# Nanobody designs against fructose-6-phosphate aldolase

The target was fructose-6-phosphate aldolase from Aerococcaceae, an enzyme that reversibly cleaves a sugar phosphate. The site spanned helices, strands and loops, mixing positively charged side chains with aromatic and aliphatic surface. The binder was a 125-residue nanobody.

Target sequence: MKLVLDTANLDKIKDYVAYLPVEGVTTNPSILKKAGKIDVVERLNAIQEVIGADKDLHVQVVAKDYQGIVKDAHDILEAVNDRVCVKIPVNKEGLQAIKTLKAEGVRITATGIYSKIQALLAAELGADFLAPYVNRMLNLDTDPYEVISSVSYQLARTNSATEILAASFKNINQVTSALEAGAQYVTVGDDVVDKFVDNANIQKAVTDFSADWTAIHERDSFV

Starting nanobody: QVQLVESGGGSVQAGGSLRLSCAASGNTSSIFEMGWFRQGPGKEREGVASIGTTFNFPYYTDSVKGRFTISQDNAKNTIYLQMNSLKPEDTAMYFCAGQDDDTEVLKKPSVADYWGRGTQVTVSS

Computed backbone of the complex, before any changes:
Amino acid sequence: MKLVLDTANLDKIKDYVAYLPVEGVTTNPSILKKAGKIDVVERLNAIQEVIGADKDLHVQVVAKDYQGIVKDAHDILEAVNDRVCVKIPVNKEGLQAIKTLKAEGVRITATGIYSKIQALLAAELGADFLAPYVNRMLNLDTDPYEVISSVSYQLARTNSATEILAASFKNINQVTSALEAGAQYVTVGDDVVDKFVDNANIQKAVTDFSADWTAIHERDSFV
Amino acid sequence: QVQLVESGGGSVQAGGSLRLSCAASGNTSSIFEMGWFRQGPGKEREGVASIGTTFNFPYYTDSVKGRFTISQDNAKNTIYLQMNSLKPEDTAMYFCAGQDDDTEVLKKPSVADYWGRGTQVTVSS
Repeated sequence: MKLVLDTANLDKIKDYVAYLPVEGVTTNPSILKKAGKIDVVERLNAIQEVIGADKDLHVQVVAKDYQGIVKDAHDILEAVNDRVCVKIPVNKEGLQAIKTLKAEGVRITATGIYSKIQALLAAELGADFLAPYVNRMLNLDTDPYEVISSVSYQLARTNSATEILAASFKNINQVTSALEAGAQYVTVGDDVVDKFVDNANIQKAVTDFSADWTAIHERDSFV
Repeated sequence: QVQLVESGGGSVQAGGSLRLSCAASGNTSSIFEMGWFRQGPGKEREGVASIGTTFNFPYYTDSVKGRFTISQDNAKNTIYLQMNSLKPEDTAMYFCAGQDDDTEVLKKPSVADYWGRGTQVTVSS
């Protein structure tokens, strides 16, 4: 599995990188808005520095029309770095922009995927990552795990270099189910990441063992 | 701040049609999804329809499927609700809502980050 963080909170990212196998960070306009009145470019550069130069930073375009999307992509690459994965929604305007930008060698994360056909079209245009929206599909009575498994099979069958970066999670089971279905990457918000190892049963067991040690040895440390 | 302003409410006979509009203004670039909720007398507010600002995968509550159509004009930051074949049961205060988050469909009131003041729709038999 490859873990990506869906946040622009620099303090949280620093904390996670200390103990989690972080492979990258995804952002979007909503995530950047939560950071307040910040210099977005400065924040993105700080995130890249914290995760390391070899880790993926995914930045979503703000414009909605073809020409604006291409301009946003170029502005992001110039202002941040040329290895940024540009996140583009898979719709008519987005597909046209992906086609243009892939011809230029830009790294692309095709996002906003709700269906197999969106994923397969973006992969055929050469998108580097596909971001299916797991929880949103569930809310729309669509089986996201069947979508992921079907797309994963087709990518393998065609020897595609495109990988699946599953997104839109509300709980741990959705994360592990997406990985089991064939996603190589998951991008996870800090509300779900915080729960990965925060289990009350584990905490109680650790507390009980520490109490037993202290009761016998009259110290809180091994020595 | 985000402001949502509804229009197009009114009274109509059963079987008639109305078209609601909701214009968003302010810091709208973070809005991922917009939609319509309604609240009838003595009832809880319920989701009616929603649509993403960049995606054409609308949600509809079962009681309006086939009768109501949500659409958008992104150049104007405006959504529309075309309500056809109206029934007395559709009588409610209709509220525009928006959300910034992209992880959950805008169909429960708790998901909404922004609300309009509402517009009354009354359907007489």

Numbering runs sequentially along each chain, without an antibody scheme. All structures were computed rather than measured, and each outcome rests on how a prediction model scored the interface. Mutations were made in the nanobody, and each design was built on and compared with the baseline, the best design up to that point.

## 1. Thr54 to Lys

Mutating Thr54 to Lys in CDR2 ranked far worse. The threonine had rested against target Lys64, with a backbone hydrogen bond to target Asn91. The mutant could not be placed reliably, possibly because the two lysines repelled each other.

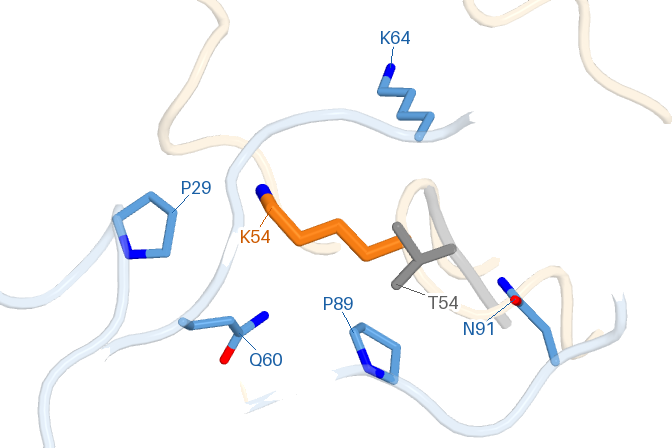
Thr54 to Lys near target Lys64, Pro89 and Asn91, with the old side chain gray, the new one orange and target residues blue. Only one of the repeated predictions is pictured each time, with dashes for its possible hydrogen bonds; only those that persist from model to model count as bonds in the text.

## 2. Asp101 to Leu

Changing Asp101 to Leu in CDR3 was far inferior by the score. The aspartate had only grazed target Ser30, Lys34 and Arg136, yet the model found no convincing complex without it. Its negative charge may have suited these basic surroundings.

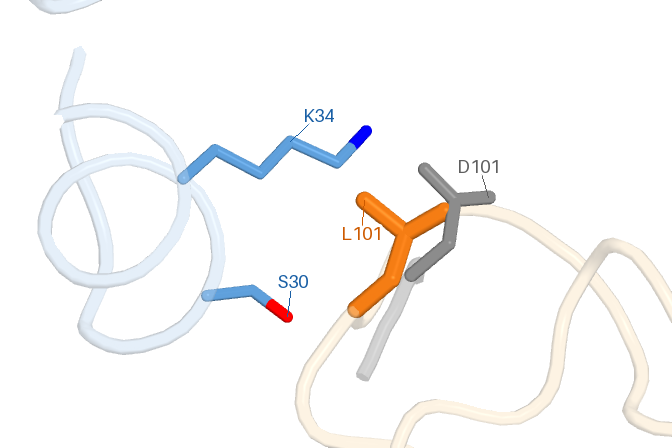
Asp101 to Leu beside target Ser30 and Lys34.

## 3. Thr54 to Gln, Asp100 to His, Lys107 to Glu

Combining Thr54 to Gln, Asp100 to His and Lys107 to Glu ranked far worse, and no dependable binding mode emerged. Asp100 had formed a salt bridge with target Lys33, which histidine would be unlikely to replace. However, Thr54's contacts and Lys107's light touch on target Asn139 were also at stake, so the cause remained unresolved.

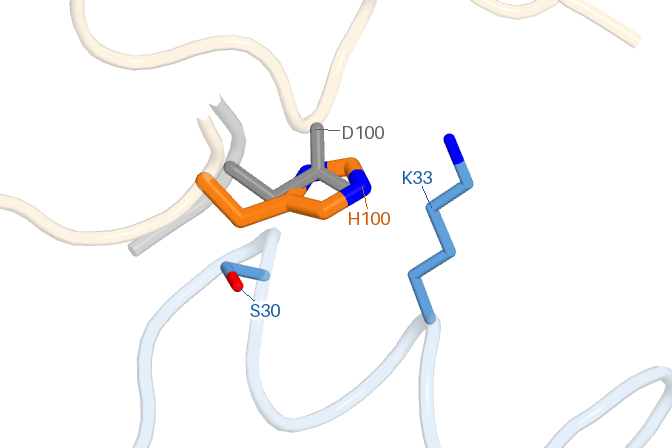
Asp100 to His, overlaid on the baseline pose, with target Ser30 and Lys33.

## 4. Thr54 to Trp

Thr54 to Trp ranked better and became the baseline. Tryptophan kept the contact with target Lys64 and the backbone bond to Asn91, while also reaching target Pro89. Its broad, uncharged ring probably covered more nonpolar surface, which suggested that length alone had not been lysine's problem.

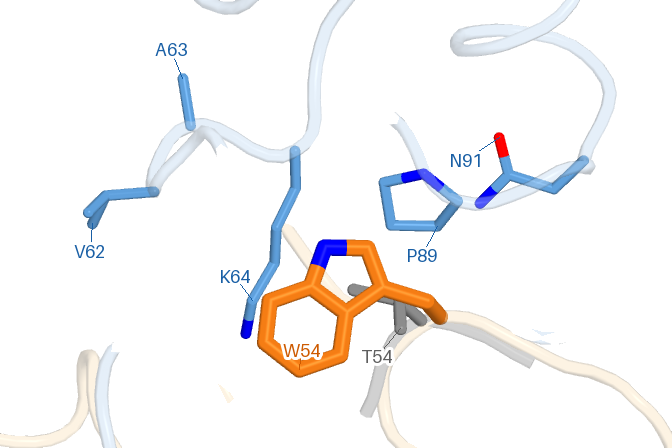
Thr54 to Trp among target Val62, Lys64, Pro89 and Asn91.

## 5. Ser30 to Tyr, Pro58 to Leu, Lys107 to Arg

A design with Ser30 to Tyr, Pro58 to Leu and Lys107 to Arg was far inferior by the score. In CDR1, tyrosine still lay against target Pro29 and Lys33 but lost serine's hydrogen bond to Lys33. Arg107 dropped lysine's bond to the target Asn139 backbone, and Leu58 made no lasting contact. Either lost bond could have contributed.

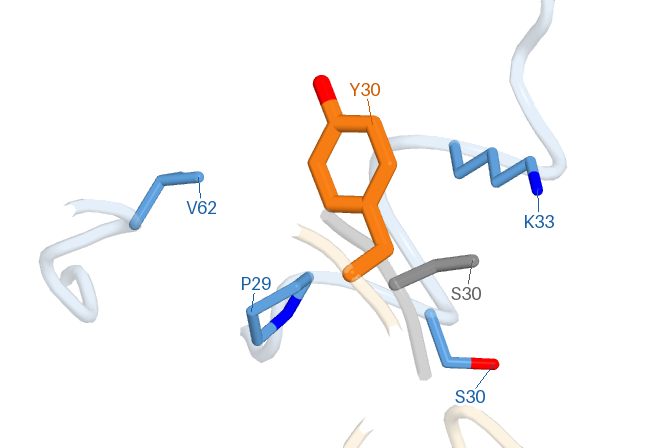
Nanobody Ser30 to Tyr near target Pro29 and Lys33.

## 6. Asp102 to Glu

Lengthening Asp102 to Glu in CDR3 ranked worse. Both acids sat near the like-charged target Asp6 and hydrogen-bonded to target Asn28 and Tyr133. Glutamate added packing against Tyr133, but nanobody Thr103 and Val105 lost backbone bonds to target Ser168 and Asn139. The extra methylene may have nudged the loop out of position.

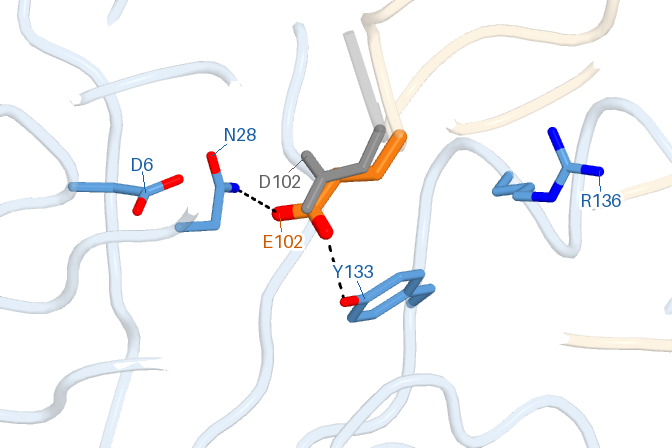
Asp102 to Glu with target Asp6, Asn28 and Tyr133.

## 7. Thr103 to Val

Thr103 to Val proved superior by the score and was carried forward. The backbone bonds to target Asn135 and Ser168 survived, and packing extended from Ser168 to Phe169 and Lys170. Valine has threonine's shape with a methyl replacing the hydroxyl, which likely suited the aromatic ring and the lysine's hydrocarbon stem.

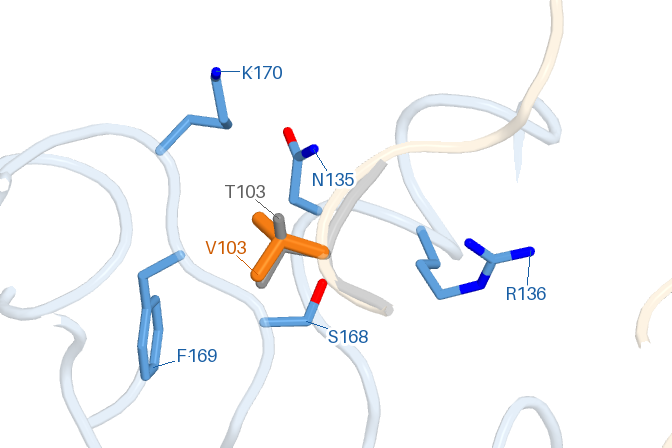
Thr103 to Val against target Ser168, Phe169 and Lys170.

## 8. Asp102 to Tyr

With Asp102 to Tyr, the ranking was essentially unchanged, and the baseline kept aspartate. Tyrosine replaced the like-charge pairing at target Asp6 with a hydrogen bond, packed against target Tyr133 and Ser168, and bonded to Arg136 through its backbone. It gave up the Asn28 and Tyr133 hydrogen bonds, so gains and losses may have cancelled.

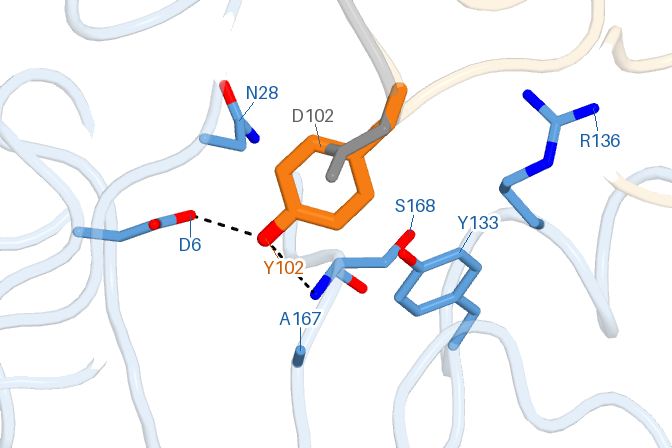
Asp102 to Tyr among target Asp6, Tyr133 and Ser168.

## 9. Ser29 to Phe, Asp102 to Glu, Val103 to Thr

Together, Ser29 to Phe, Asp102 to Glu and Val103 to Thr ranked far worse. Phe29 settled against target Pro29, but Thr103 traded packing on target Phe169 and Lys170 for a hydrogen bond to Lys170. Backbone bonds to target Ser168 and Asn139 disappeared again. The result agreed with designs 6 and 7, leaving Phe29's own effect unknown.

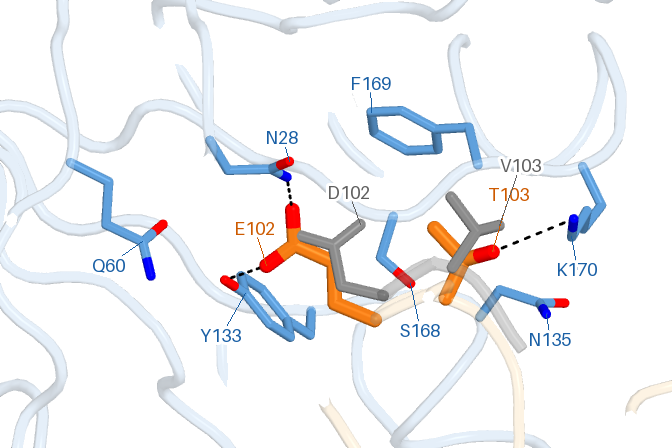
Val103 to Thr and Asp102 to Glu near target Asn28, Tyr133, Phe169 and Lys170.

## 10. Glu33 to Asp, Gly52 to Glu, Phe57 to Val

The combination of Glu33 to Asp, Gly52 to Glu and Phe57 to Val was inferior by the score. Asp33 in CDR1 preserved the salt bridge to target Arg136, while Glu52 in CDR2 only brushed target Tyr114 and Arg136. Phe57 had packed against target Tyr114 and Gln118, and the smaller valine made only glancing contact, a plausible cost.

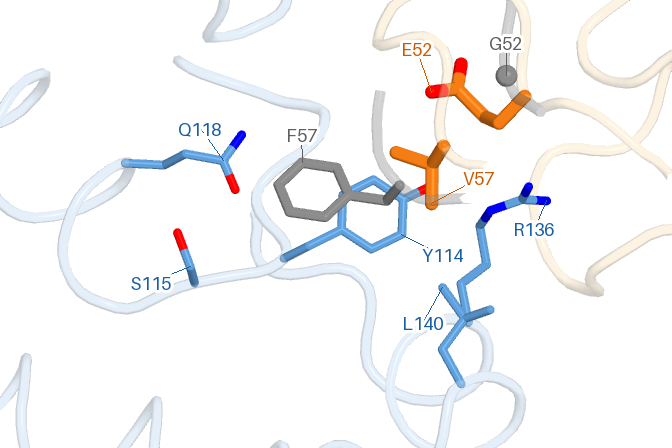
Phe57 to Val and Gly52 to Glu near target Tyr114, Gln118 and Arg136.

## 11. Gly52 to Glu

On its own, Gly52 to Glu ranked far worse. Where glycine had made no stable contact, glutamate formed a salt bridge with target Arg136 and a hydrogen bond with target Tyr114. These attractive contacts did not explain the result. Crowding was one possibility, since nanobody Phe57 lost its contact with target Gln118.

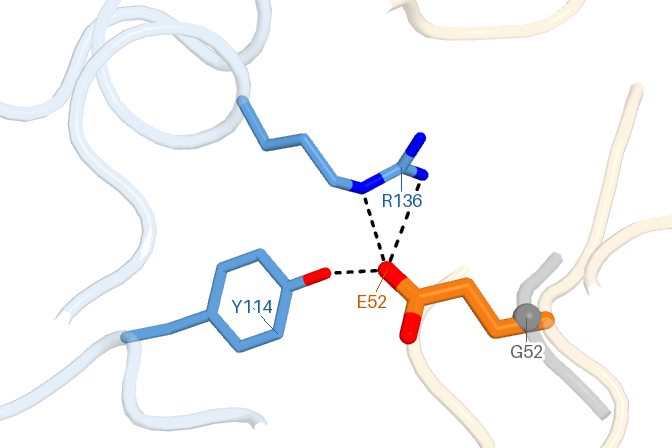
Gly52 to Glu beside target Tyr114 and Arg136.

## 12. Phe55 to Val

Shrinking Phe55 to Val in CDR2 ranked better, giving a new baseline. Valine stayed against target Gly112 and Tyr114 but let go of Pro89, while neighboring Trp54 gained contact with target Val62. The smaller hydrophobic side chain may have let the loop seat more comfortably.

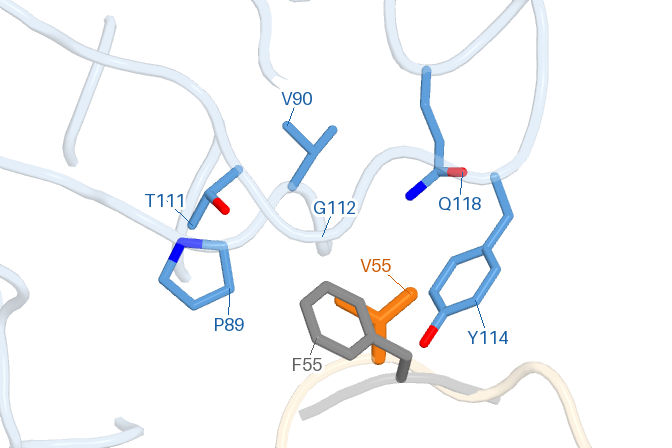
Phe55 to Val near target Pro89, Gly112 and Tyr114.

## 13. Glu33 to Asp, Thr53 to Leu, Asp102 to Glu

Introducing Glu33 to Asp, Thr53 to Leu and Asp102 to Glu gave a design inferior by the score. The salt bridge to target Arg136 held, and Leu53, like threonine, scarcely met target Lys64. Glu102 gained bonds to target Asn28 and Ser168, but nanobody Val105 lost its backbone bond to target Asn139. That loss accompanied every Glu102 design, making glutamate the likeliest cause.

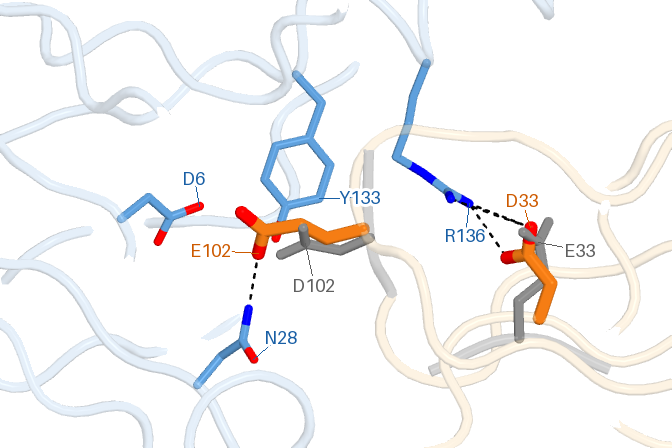
Asp102 to Glu and Glu33 to Asp with target Asp6, Asn28 and Arg136.

## 14. Glu33 to Asp, Gly52 to Glu, Phe57 to Val

Applied to the Val55 baseline, Glu33 to Asp, Gly52 to Glu and Phe57 to Val ranked better, and all three were kept. Asp33 retained the bridge to target Arg136, Glu52 stayed peripheral, and this time Val57 packed against target Tyr114. Nanobody Thr53 gained a hydrogen bond to target Lys64, while Trp54 reached target Pro29 and Val55 reached target Pro89.

The starting point differed from that of design 10 only at position 55, so valine there probably made room for the set. No single member could be credited.

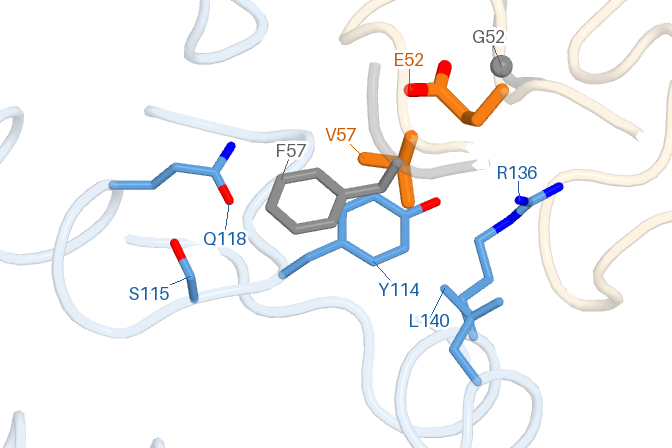
Phe57 to Val and Gly52 to Glu with target Tyr114, Arg136 and Leu140.

## 15. Val55 to Pro

Val55 to Pro was far inferior by the score. Valine had nestled against target Pro89, Val90, Gly112 and Tyr114, whereas the proline mutant yielded no trustworthy complex. Proline restricts the backbone and lacks an amide hydrogen, so it may have distorted CDR2.

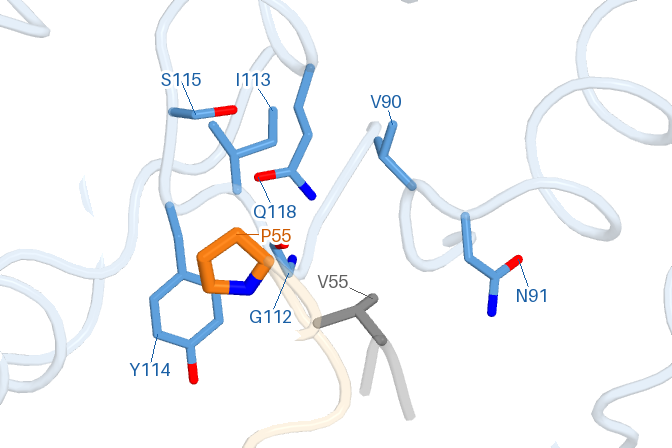
Val55 to Pro, overlaid on the baseline pose, near target Val90, Gly112 and Tyr114.

## 16. Ser30 to Glu

Mutating nanobody Ser30 to Glu ranked far worse. Glutamate lay against target Pro29, Ser30 and Lys33, but lost serine's hydrogen bond to Lys33 and formed no salt bridge. Nanobody Phe32, Thr53 and Val103 also lost contacts. As with tyrosine, a larger residue seemed unable to reproduce serine's close fit.

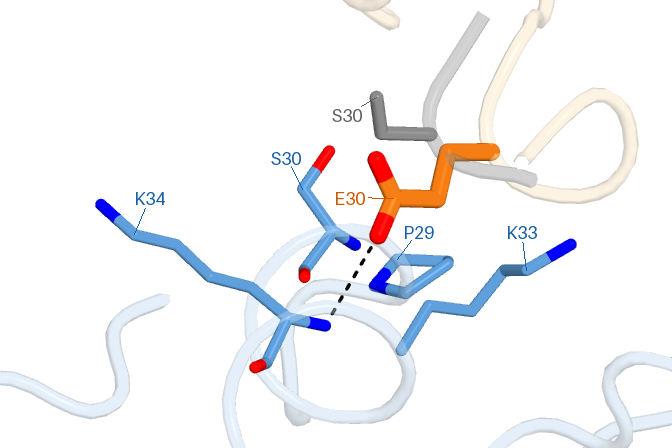
Nanobody Ser30 to Glu near target Pro29, Lys33 and Lys34.

## What the target wants from a binder

Design 14 was the best overall, ranking far better than the start with a confidently predicted interface. It carried Asp33, Glu52, Trp54, Val55, Val57 and Val103.

Final nanobody: QVQLVESGGGSVQAGGSLRLSCAASGNTSSIFDMGWFRQGPGKEREGVASIETWVNVPYYTDSVKGRFTISQDNAKNTIYLQMNSLKPEDTAMYFCAGQDDDVEVLKKPSVADYWGRGTQVTVSS

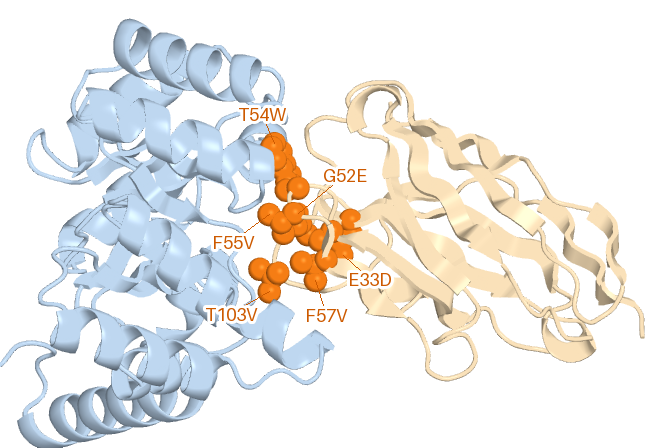
The final complex, with the target pale blue, the nanobody pale orange and side chains that differ from the start as orange spheres.

The predictions favored a hydrophobic CDR2, with a large aromatic at position 54 against target Lys64 and Pro89, and a compact valine at 55 against target Gly112 and Tyr114. In CDR3, they favored valine at 103 beside target Phe169, with backbone bonds from nanobody residues 103 to 105 to target Asn135, Arg136, Asn139 and Ser168.

Acidic side chains complemented the basic surface: nanobody Asp33 paired with target Arg136, Asp100 with Lys33, and Glu104 with Lys170. The model also preferred keeping the nanobody's small, polar Ser30 and acidic Asp101, and accepted aspartate or tyrosine at 102.

The predictions argued against lysine at 54, proline at 55, leucine at 101 and glutamate at 30 or 102. Glu52 was favored only in combination with Asp33, Val55 and Val57, so CDR2 positions were best judged together with their neighbors.